How does an antibody grip a surface that mixes charged side chains with very small ones? The target, a flavodoxin-like domain-containing protein from unclassified Chloroflexota, presents glutamates and a lysine among alanines and glycine on a helix, with a strand and loops alongside. Burying a charge is costly without a polar partner, while small residues offer little to hold.

The target sequence, which may be one domain of the protein, is: MSMSNKILVTYASRTGATAGVAEAIAKTLAENGAEVDVYPMQEVFNLTPYHAVIAGSAVQNRQWLPEAMQFIRTHQTELNRKPFAMFLCA

The binder starts as this antibody Fv: VH: QVQLVESGGGLVKPGGSLRLSCAASGFTLSDHRMNWVRQAPGKGLEWVGRIKAKSQGSTTDHAAPVKGRFAISRDDSENTLYLQMNSLKTEDTAVYYCTTDSGLFTSSSKSREPVWGQGTMVTVSS VL: DIQMTQSPSSLSASVGDRVTITCRAGQSFILSFNWYQQKPGKAPKLLIYAADYLQSGVPSRFSGSGSGTDFTLTISSLQREDFATYYCQQSRSYWSFGGGTKVEIK

Structure prediction before any mutation:
């Protein structure tokens, strides 16, 4: 097995629903042997420790939350170079 | 082996200032998220704020009741965490603890016990 | 600011009793939910992390359960050393603690 399988599950949430989904995803990944961190997007400084990213946002006024849009914009280059998946909570 | 020791508590008048110290031994503070937690006499635990790891930009967060009055900092060369407390109020009277942050999940650490200091007492009284 | 509503605020029980403490969170949690024990004059001690994982060195009579917004700490057979105050805590973004449950033993 390759040494680093570290996965970031990160989220932007208002009511906790999206945060709860992020935690459920992380629990499932951990139970299947993955190394996983969960952080809100405002607390993610860089993506260097992670080989893969799962990012989720609540939807407000038919848009992702502002901090989710900023996260994507800030990390665009690294996200294009890594396995990257997204999820939405309505 | 691993230890946190708070100091700098004491008696201070309302409007005054104090700086608390939290000295770490057995580990490198800047690798960890560090929190301040206080407990007023006979009351529950209340989060005060944190400083994030150096790898996370060393940014700080503060609880609403202390925002703008308290500032958290870290001196990496002394391996010491600080809480600067200004414009103190009687409701700031408490034992102040520093502790490591083990609240964010990481599956690589199946058991990550936080380190707590024994606390330092701050009394804000006329 | 995530509200944590803990109950009861205090209870008395005999050695050997089953004790149940509950905590309702203002948001849903699976992993960033913990239980602490604090004895008089001491720093808090972590008992349960990620809602239901027992911290190393904690006796097996302690257990946590729950997900979503409703969580329970159970002491299956209360011992004299379990006299303490118990706090639930969420650790997602900013920390919040419940108001505490003081357990008195007769």
């Amino acid at each position: 097995m390759s040494m680093s399988n570290k996965i970031l599950v990160t989220y932007a949430s208002r009511t906790g629903a999206t945060a709860g989904v992020a935690e459920a995803i992380a629990k499932t990944l951990a139970e299947n042997g993955a190394e996983v961190d969960v952080y809100p997007m405002q607390e993610v400084f860089n993506l260097t420790p992670y080989h893969a990213v799962i990012a989720g946002s609540a939807v407000q006024n038919r848009q992702w939350l502002p901090e989710a849009m900023q996260f994507i914009r800030t990390h665009q280059t690294e996200l294009n170079r890594k396995p990257f998946a997204m999820f939405l909570c309505a | 082996q691993v230890q946190l020791v708070e100091s700098g508590g004491g008696l201070v008048k309302p409007g005054g200032s104090l700086r608390l110290s939290c000295a770490a031994s057995g580990f490198t503070l800047s690798d960890h998220r560090m929190n301040w937690v206080r407990q007023a006499p006979g009351k529950g635990l209340e989060w005060v704020g944190r400083i994030k790891a150096k790898s996370q930009g060393s940014t700080t967060d503060h609880a609403a009741p202390v925002k703008g009055r308290f500032a958290i900092s870290r001196d990496d060369s002394e391996n010491t965490l600080y809480l600067q407390m200004n414009s103190l109020k009687t409701e700031d009277t408490a034992v102040y603890y520093c502790t490591t942050d083990s609240g964010l999940f990481t599956s690589s650490s199946k058991s990550r016990e936080p380190v707590w200091g024994q606390g330092t007492m701050v009394t804000v009284s006329s | 600011d995530i509200q944590m509503t803990q109950s009861p605020s205090s209870l008395s029980a005999s050695v050997g009793d089953r004790v149940t403490i509950t905590c309702r969170a203002g948001q849903s949690f699976i992993l960033s939910f913990n239980w602490y024990q604090q004895k008089p004059g001491k720093a808090p001690k972590l008992l349960i992390y990620a809602a239901d994982y027992l911290q190393s060195g904690v006796p097996s009579r302690f257990s946590g359960s729950g997900s979503g917004t409703d969580f329970t700490l159970t002491i299956s057979s209360l011992q004299r050393e379990d006299f303490a105050t118990y706090y639930c805590q969420q650790s997602r973004s900013y920390w919040s603690f419940g108001g505490g449950t003081k357990v008195e033993i007769k």

Numbering runs sequentially along each chain, with antibody residues marked heavy or light. Every structure and outcome here is computed, and none is measured. Each round is compared with the parent, the best design so far.

What happens when light phenylalanine 29 changes to glycine?

The design ranks lower. This CDR-L1 position loses an aromatic ring and gains backbone freedom, but neither version is placed reliably on the target, so contacts cannot explain the drop. The starting design remains the parent.

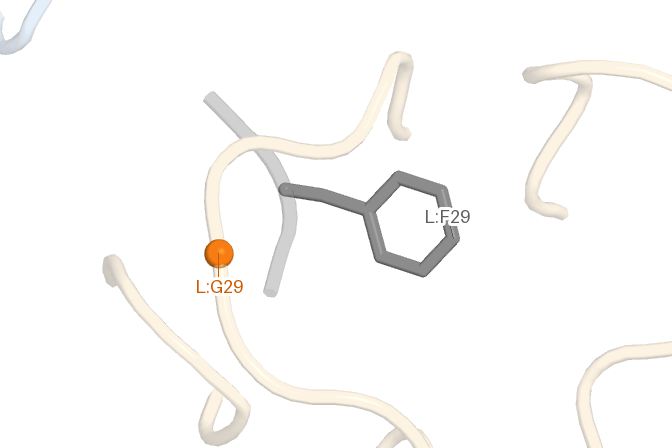
Light phenylalanine 29 to glycine, with the old binder laid onto the new pose, shows the old side chain in gray and the new in orange, with no target residue (blue in other close-ups) near enough to draw. Each close-up shows one of several predicted models, with close polar atoms joined by dashes; some don't hold up in repeat predictions, and the text doesn't count them.

How does heavy serine 55 to arginine fare?

It ranks about the same. A long, positive side chain replaces a small polar one in CDR-H2, yet the antibody's placement stays uncertain. The parent keeps serine.

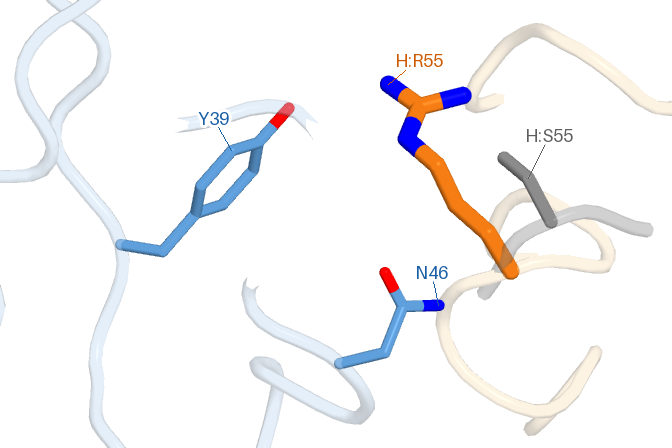
Heavy serine 55 to arginine is shown with target Tyr39 and Asn46.

What about heavy serine 108 to glycine?

Predicted binding is essentially unchanged. Glycine may loosen CDR-H3, but there is no dependable interface to examine before or after, and the change is dropped.

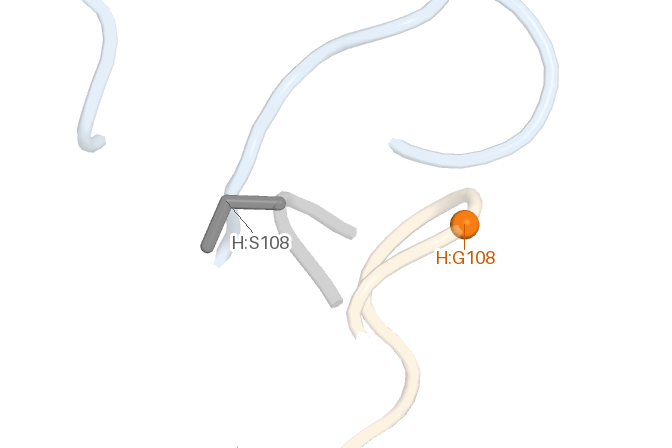
Heavy serine 108 to glycine appears with the old binder laid onto the new pose and no target residue within range.

What does light leucine 31 to valine do?

It is predicted to weaken binding. Valine keeps this CDR-L1 position hydrophobic, but is shorter and branches nearer the backbone. Lost reach might matter, though both poses are too uncertain to tell. Leucine stays.

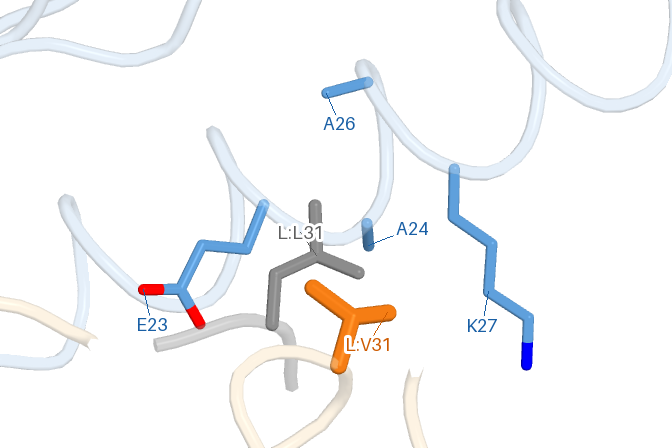
Light leucine 31 to valine is drawn with target Glu23, Ala24, Ala26 and Lys27.

How does heavy glutamine 56 to leucine compare with the parent?

The variant is expected to be a weaker binder. CDR-H2 trades an amide for a hydrocarbon side chain that cannot hydrogen-bond. Without a settled pose the cause remains open, and glutamine is retained.

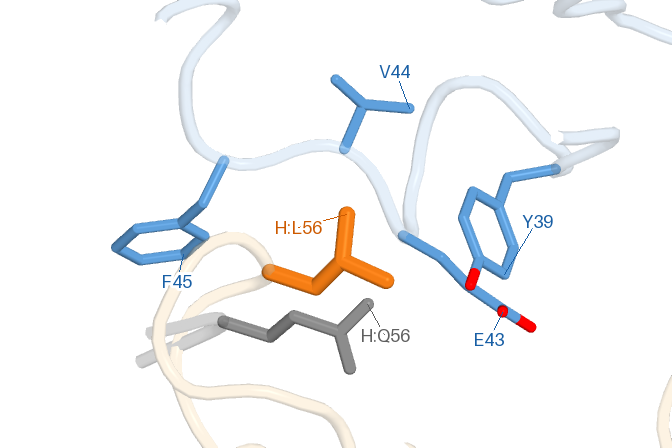
Heavy glutamine 56 to leucine appears with target Tyr39, Glu43, Val44 and Phe45.

What follows from light serine 32 to arginine?

The design ranks higher and becomes the parent. The antibody now has a credible placement, in which light Arg32 in CDR-L1 hydrogen-bonds to the backbone of target Val38, on a strand. Arginine plausibly spans a gap that serine is too short to cross.

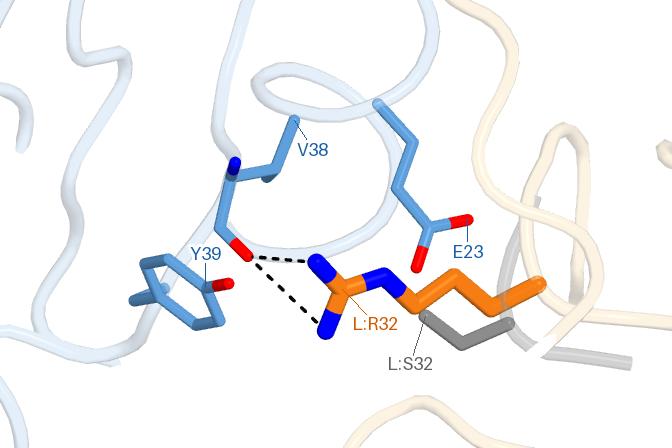
Light serine 32 to arginine is shown with target Glu23, Val38 and Tyr39.

What is the effect of light isoleucine 30 to valine?

Predicted binding is stronger, and valine is carried forward. Both residues make a backbone hydrogen bond to target Glu23 and rest against target Glu23, Ala24 and Lys27, so these contacts do not explain the gain. One carbon fewer may let CDR-L1 sit more comfortably on the helix.

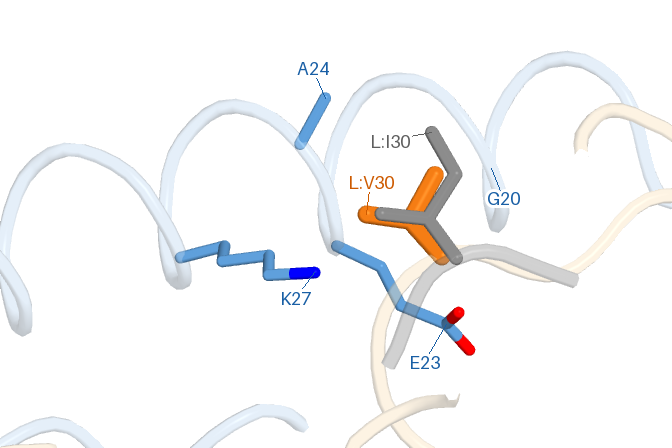
Light isoleucine 30 to valine is drawn with target Gly20, Glu23, Ala24 and Lys27.

What if light arginine 32 changes to histidine?

The two rank about level, so arginine stays. In the parent it lies against target Glu23 and hydrogen-bonds to the backbone of target Val38. Histidine touches both residues and hydrogen-bonds to Glu23 instead, suggesting that either sizeable polar side chain can link helix and strand. Elsewhere, light Val30 loses its contact with target Lys27, and heavy Asp61 comes near the like charge of target Glu43.

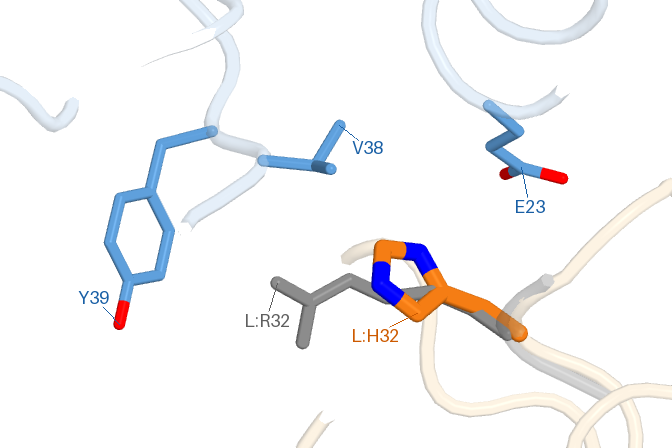
Light arginine 32 to histidine appears with target Glu23, Val38 and Tyr39.

What comes of pairing light phenylalanine 29 to tyrosine with light arginine 32 to glycine?

The pair is predicted to destabilize the complex greatly and is discarded. In the parent, light Phe29 only grazes target Glu23, while light Arg32 engages both Glu23 and target Val38. The variant has no reliable placement. Losing that bridging side chain is a likely cause, but this round cannot separate it from the added tyrosine hydroxyl.

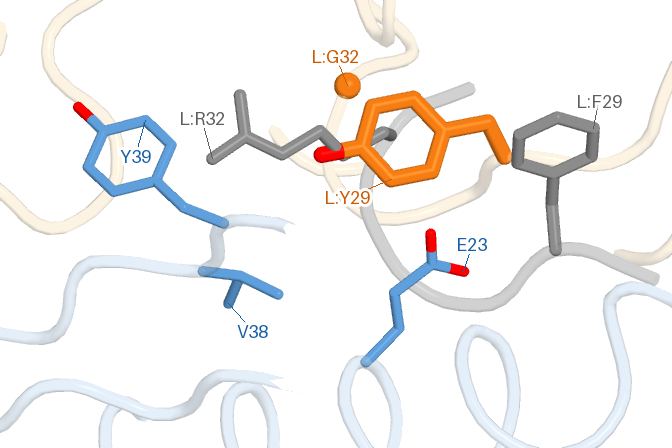
Light arginine 32 to glycine and light phenylalanine 29 to tyrosine are shown with target Glu23, Val38 and Tyr39.

How do heavy phenylalanine 105 to serine and heavy glutamate 113 to glycine fare together?

Predicted binding is weaker, and neither CDR-H3 change is kept. Heavy Phe105 leans on target Ala30, whereas serine makes no lasting contact. Heavy position 113 has no consistent partner on the target in either form. The lost hydrophobic contact may be responsible, although glycine could also unsettle the loop.

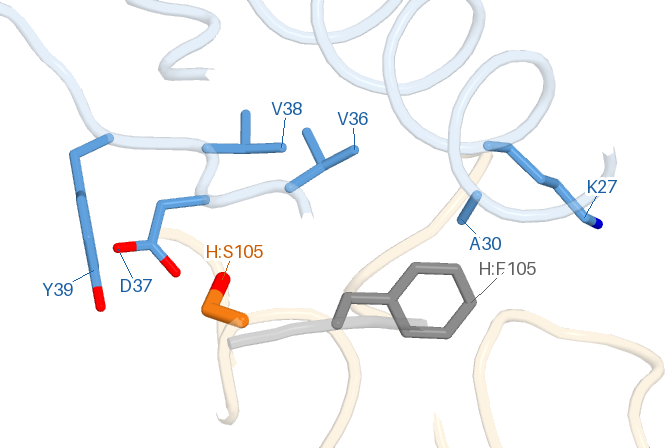
Heavy phenylalanine 105 to serine is drawn with target Lys27, Ala30 and Val36 through Tyr39.

Where does heavy lysine 52 to leucine leave the design?

The change is predicted to stabilize the complex and joins the parent. Both side chains, in CDR-H2, sit against target Glu43. Lysine forms no salt bridge there despite its opposite charge, so leucine may supply similar packing without the cost of partly burying a charged group.

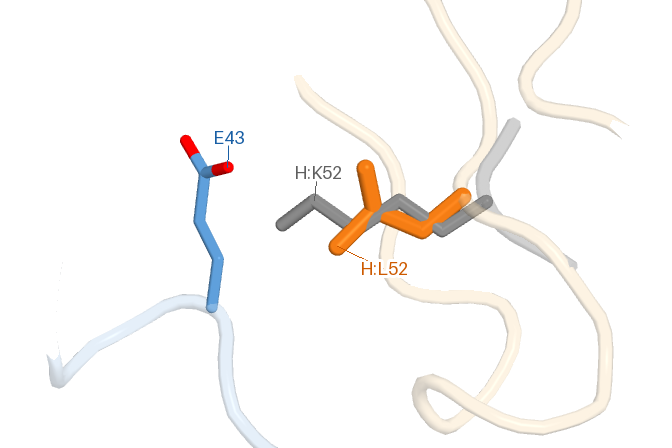
Heavy lysine 52 to leucine appears beside target Glu43.

What happens with heavy proline 114 to aspartate plus light tyrosine 94 to proline?

This design is expected to be a stronger binder, and both changes are carried forward. Neither position, in CDR-H3 and CDR-L3 respectively, touches the target consistently before or after. However, light Gln27 gains packing against target Gly16, and light Arg32 gains a backbone hydrogen bond to target Glu23. Proline restricts the backbone, so altered loop shapes may reseat CDR-L1, but neither change can be credited alone.

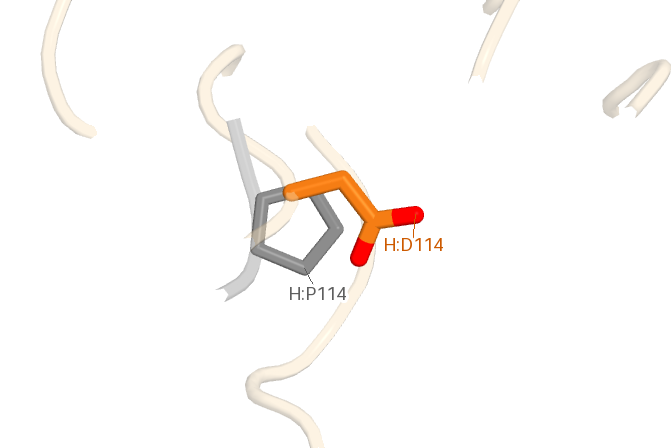
Heavy proline 114 to aspartate is shown with no target residue close enough to draw.

What about light valine 30 to alanine together with light arginine 92 to histidine?

The design ranks far lower, and the parent stands. Light Ala30 keeps the backbone hydrogen bond to target Glu23 but loses valine's packing along the helix. In CDR-L3, light His92 hydrogen-bonds to target Tyr11 and Glu23, replacing arginine's salt bridge to Glu23 and its contact with target Ala19. Light Gln27 also parts from target Thr15. The new hydrogen bonds apparently cannot repay these losses, though each change's share is unknown.

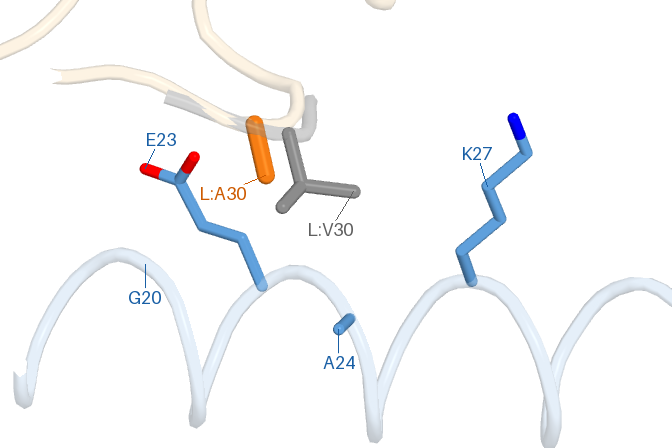
Light valine 30 to alanine is drawn with target Gly20, Glu23, Ala24 and Lys27.

What results from light phenylalanine 29 to tyrosine with light arginine 92 to asparagine?

Predicted binding is much weaker, and both changes are dropped. The pose becomes uncertain. Asparagine is short and neutral, so it cannot reproduce arginine's salt bridge to target Glu23. That is a tempting explanation, since light Phe29 only brushes that glutamate, but tyrosine appears in both rounds that lose the pose and is never tested alone.

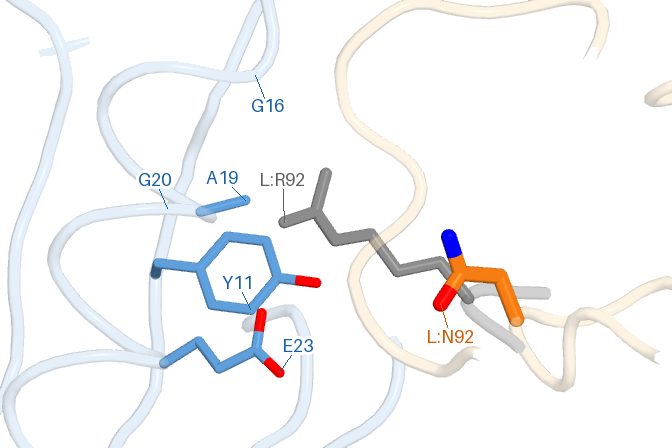
Light arginine 92 to asparagine appears with target Tyr11, Gly16, Ala19, Gly20 and Glu23.

What does heavy lysine 110 to arginine do?

It leaves predicted binding about where it is. The change preserves a positive charge in CDR-H3, and neither side chain keeps steady hold of the target. Lysine stays.

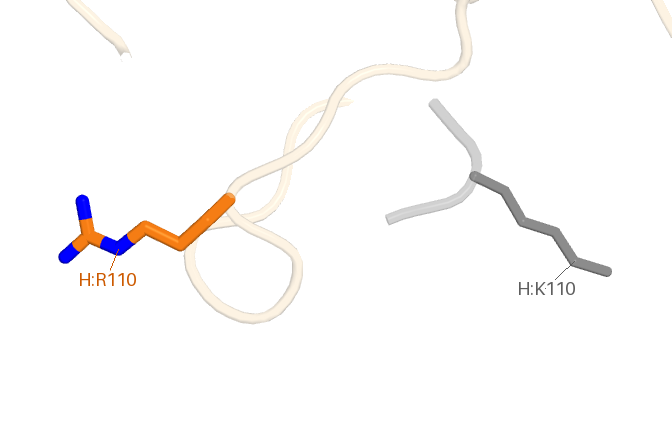
Heavy lysine 110 to arginine is shown with the old binder laid onto the new pose and no target residue nearby.

Which design ranks highest overall?

It combines light serine 32 to arginine, light isoleucine 30 to valine, heavy lysine 52 to leucine, heavy proline 114 to aspartate and light tyrosine 94 to proline. It ranks far higher than the start, and its interface is predicted with confidence.

Its sequence is: VH: QVQLVESGGGLVKPGGSLRLSCAASGFTLSDHRMNWVRQAPGKGLEWVGRILAKSQGSTTDHAAPVKGRFAISRDDSENTLYLQMNSLKTEDTAVYYCTTDSGLFTSSSKSREDVWGQGTMVTVSS VL: DIQMTQSPSSLSASVGDRVTITCRAGQSFVLRFNWYQQKPGKAPKLLIYAADYLQSGVPSRFSGSGSGTDFTLTISSLQREDFATYYCQQSRSPWSFGGGTKVEIK

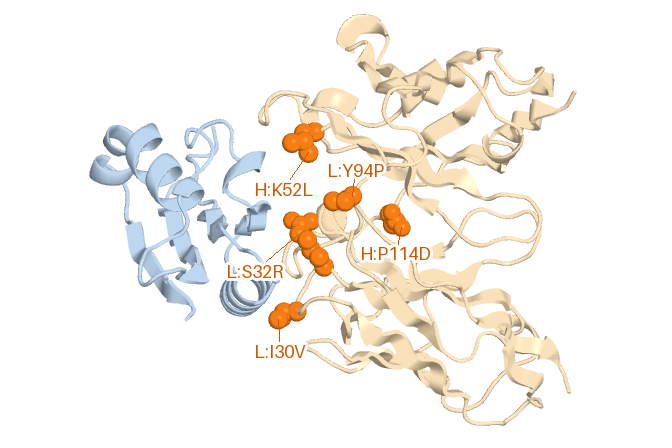
The whole final complex shows the target in pale blue and the binder in pale orange, with side chains that differ from the start as orange spheres.

What does this target want from a binder?

The predictions favor a light chain organized around target Glu23. The backbones of light Val30, Leu31 and Arg32 hydrogen-bond to it, while light Arg92 pairs with its charge. Medium hydrophobic side chains suit the helix, with valine preferred to isoleucine at light 30 and leucine to valine at light 31. Light 32 favors a polar side chain that reaches target Val38, either arginine or histidine. At the edges, light Gln27 covers target Thr15 and Gly16, and light Tyr53 rests on target Lys27 and hydrogen-bonds to target Glu31.

In the modelled heavy chain, Arg33 and Arg50 form salt bridges to target Glu43, with leucine favored over lysine beside them at position 52. Heavy Arg33 and Leu104 lie against target Tyr39 and Val38 respectively, and heavy Ser107 hydrogen-bonds to the backbone of target Ala34.

The predictions disfavor glycine at light 29 and leucine at heavy 56, though from uncertain poses. They also argue, through paired changes only, against shrinking light Val30, Arg32 or Arg92, or heavy Phe105. Overall, they favor positive charge where it meets a specific partner, supported by well-fitted packing.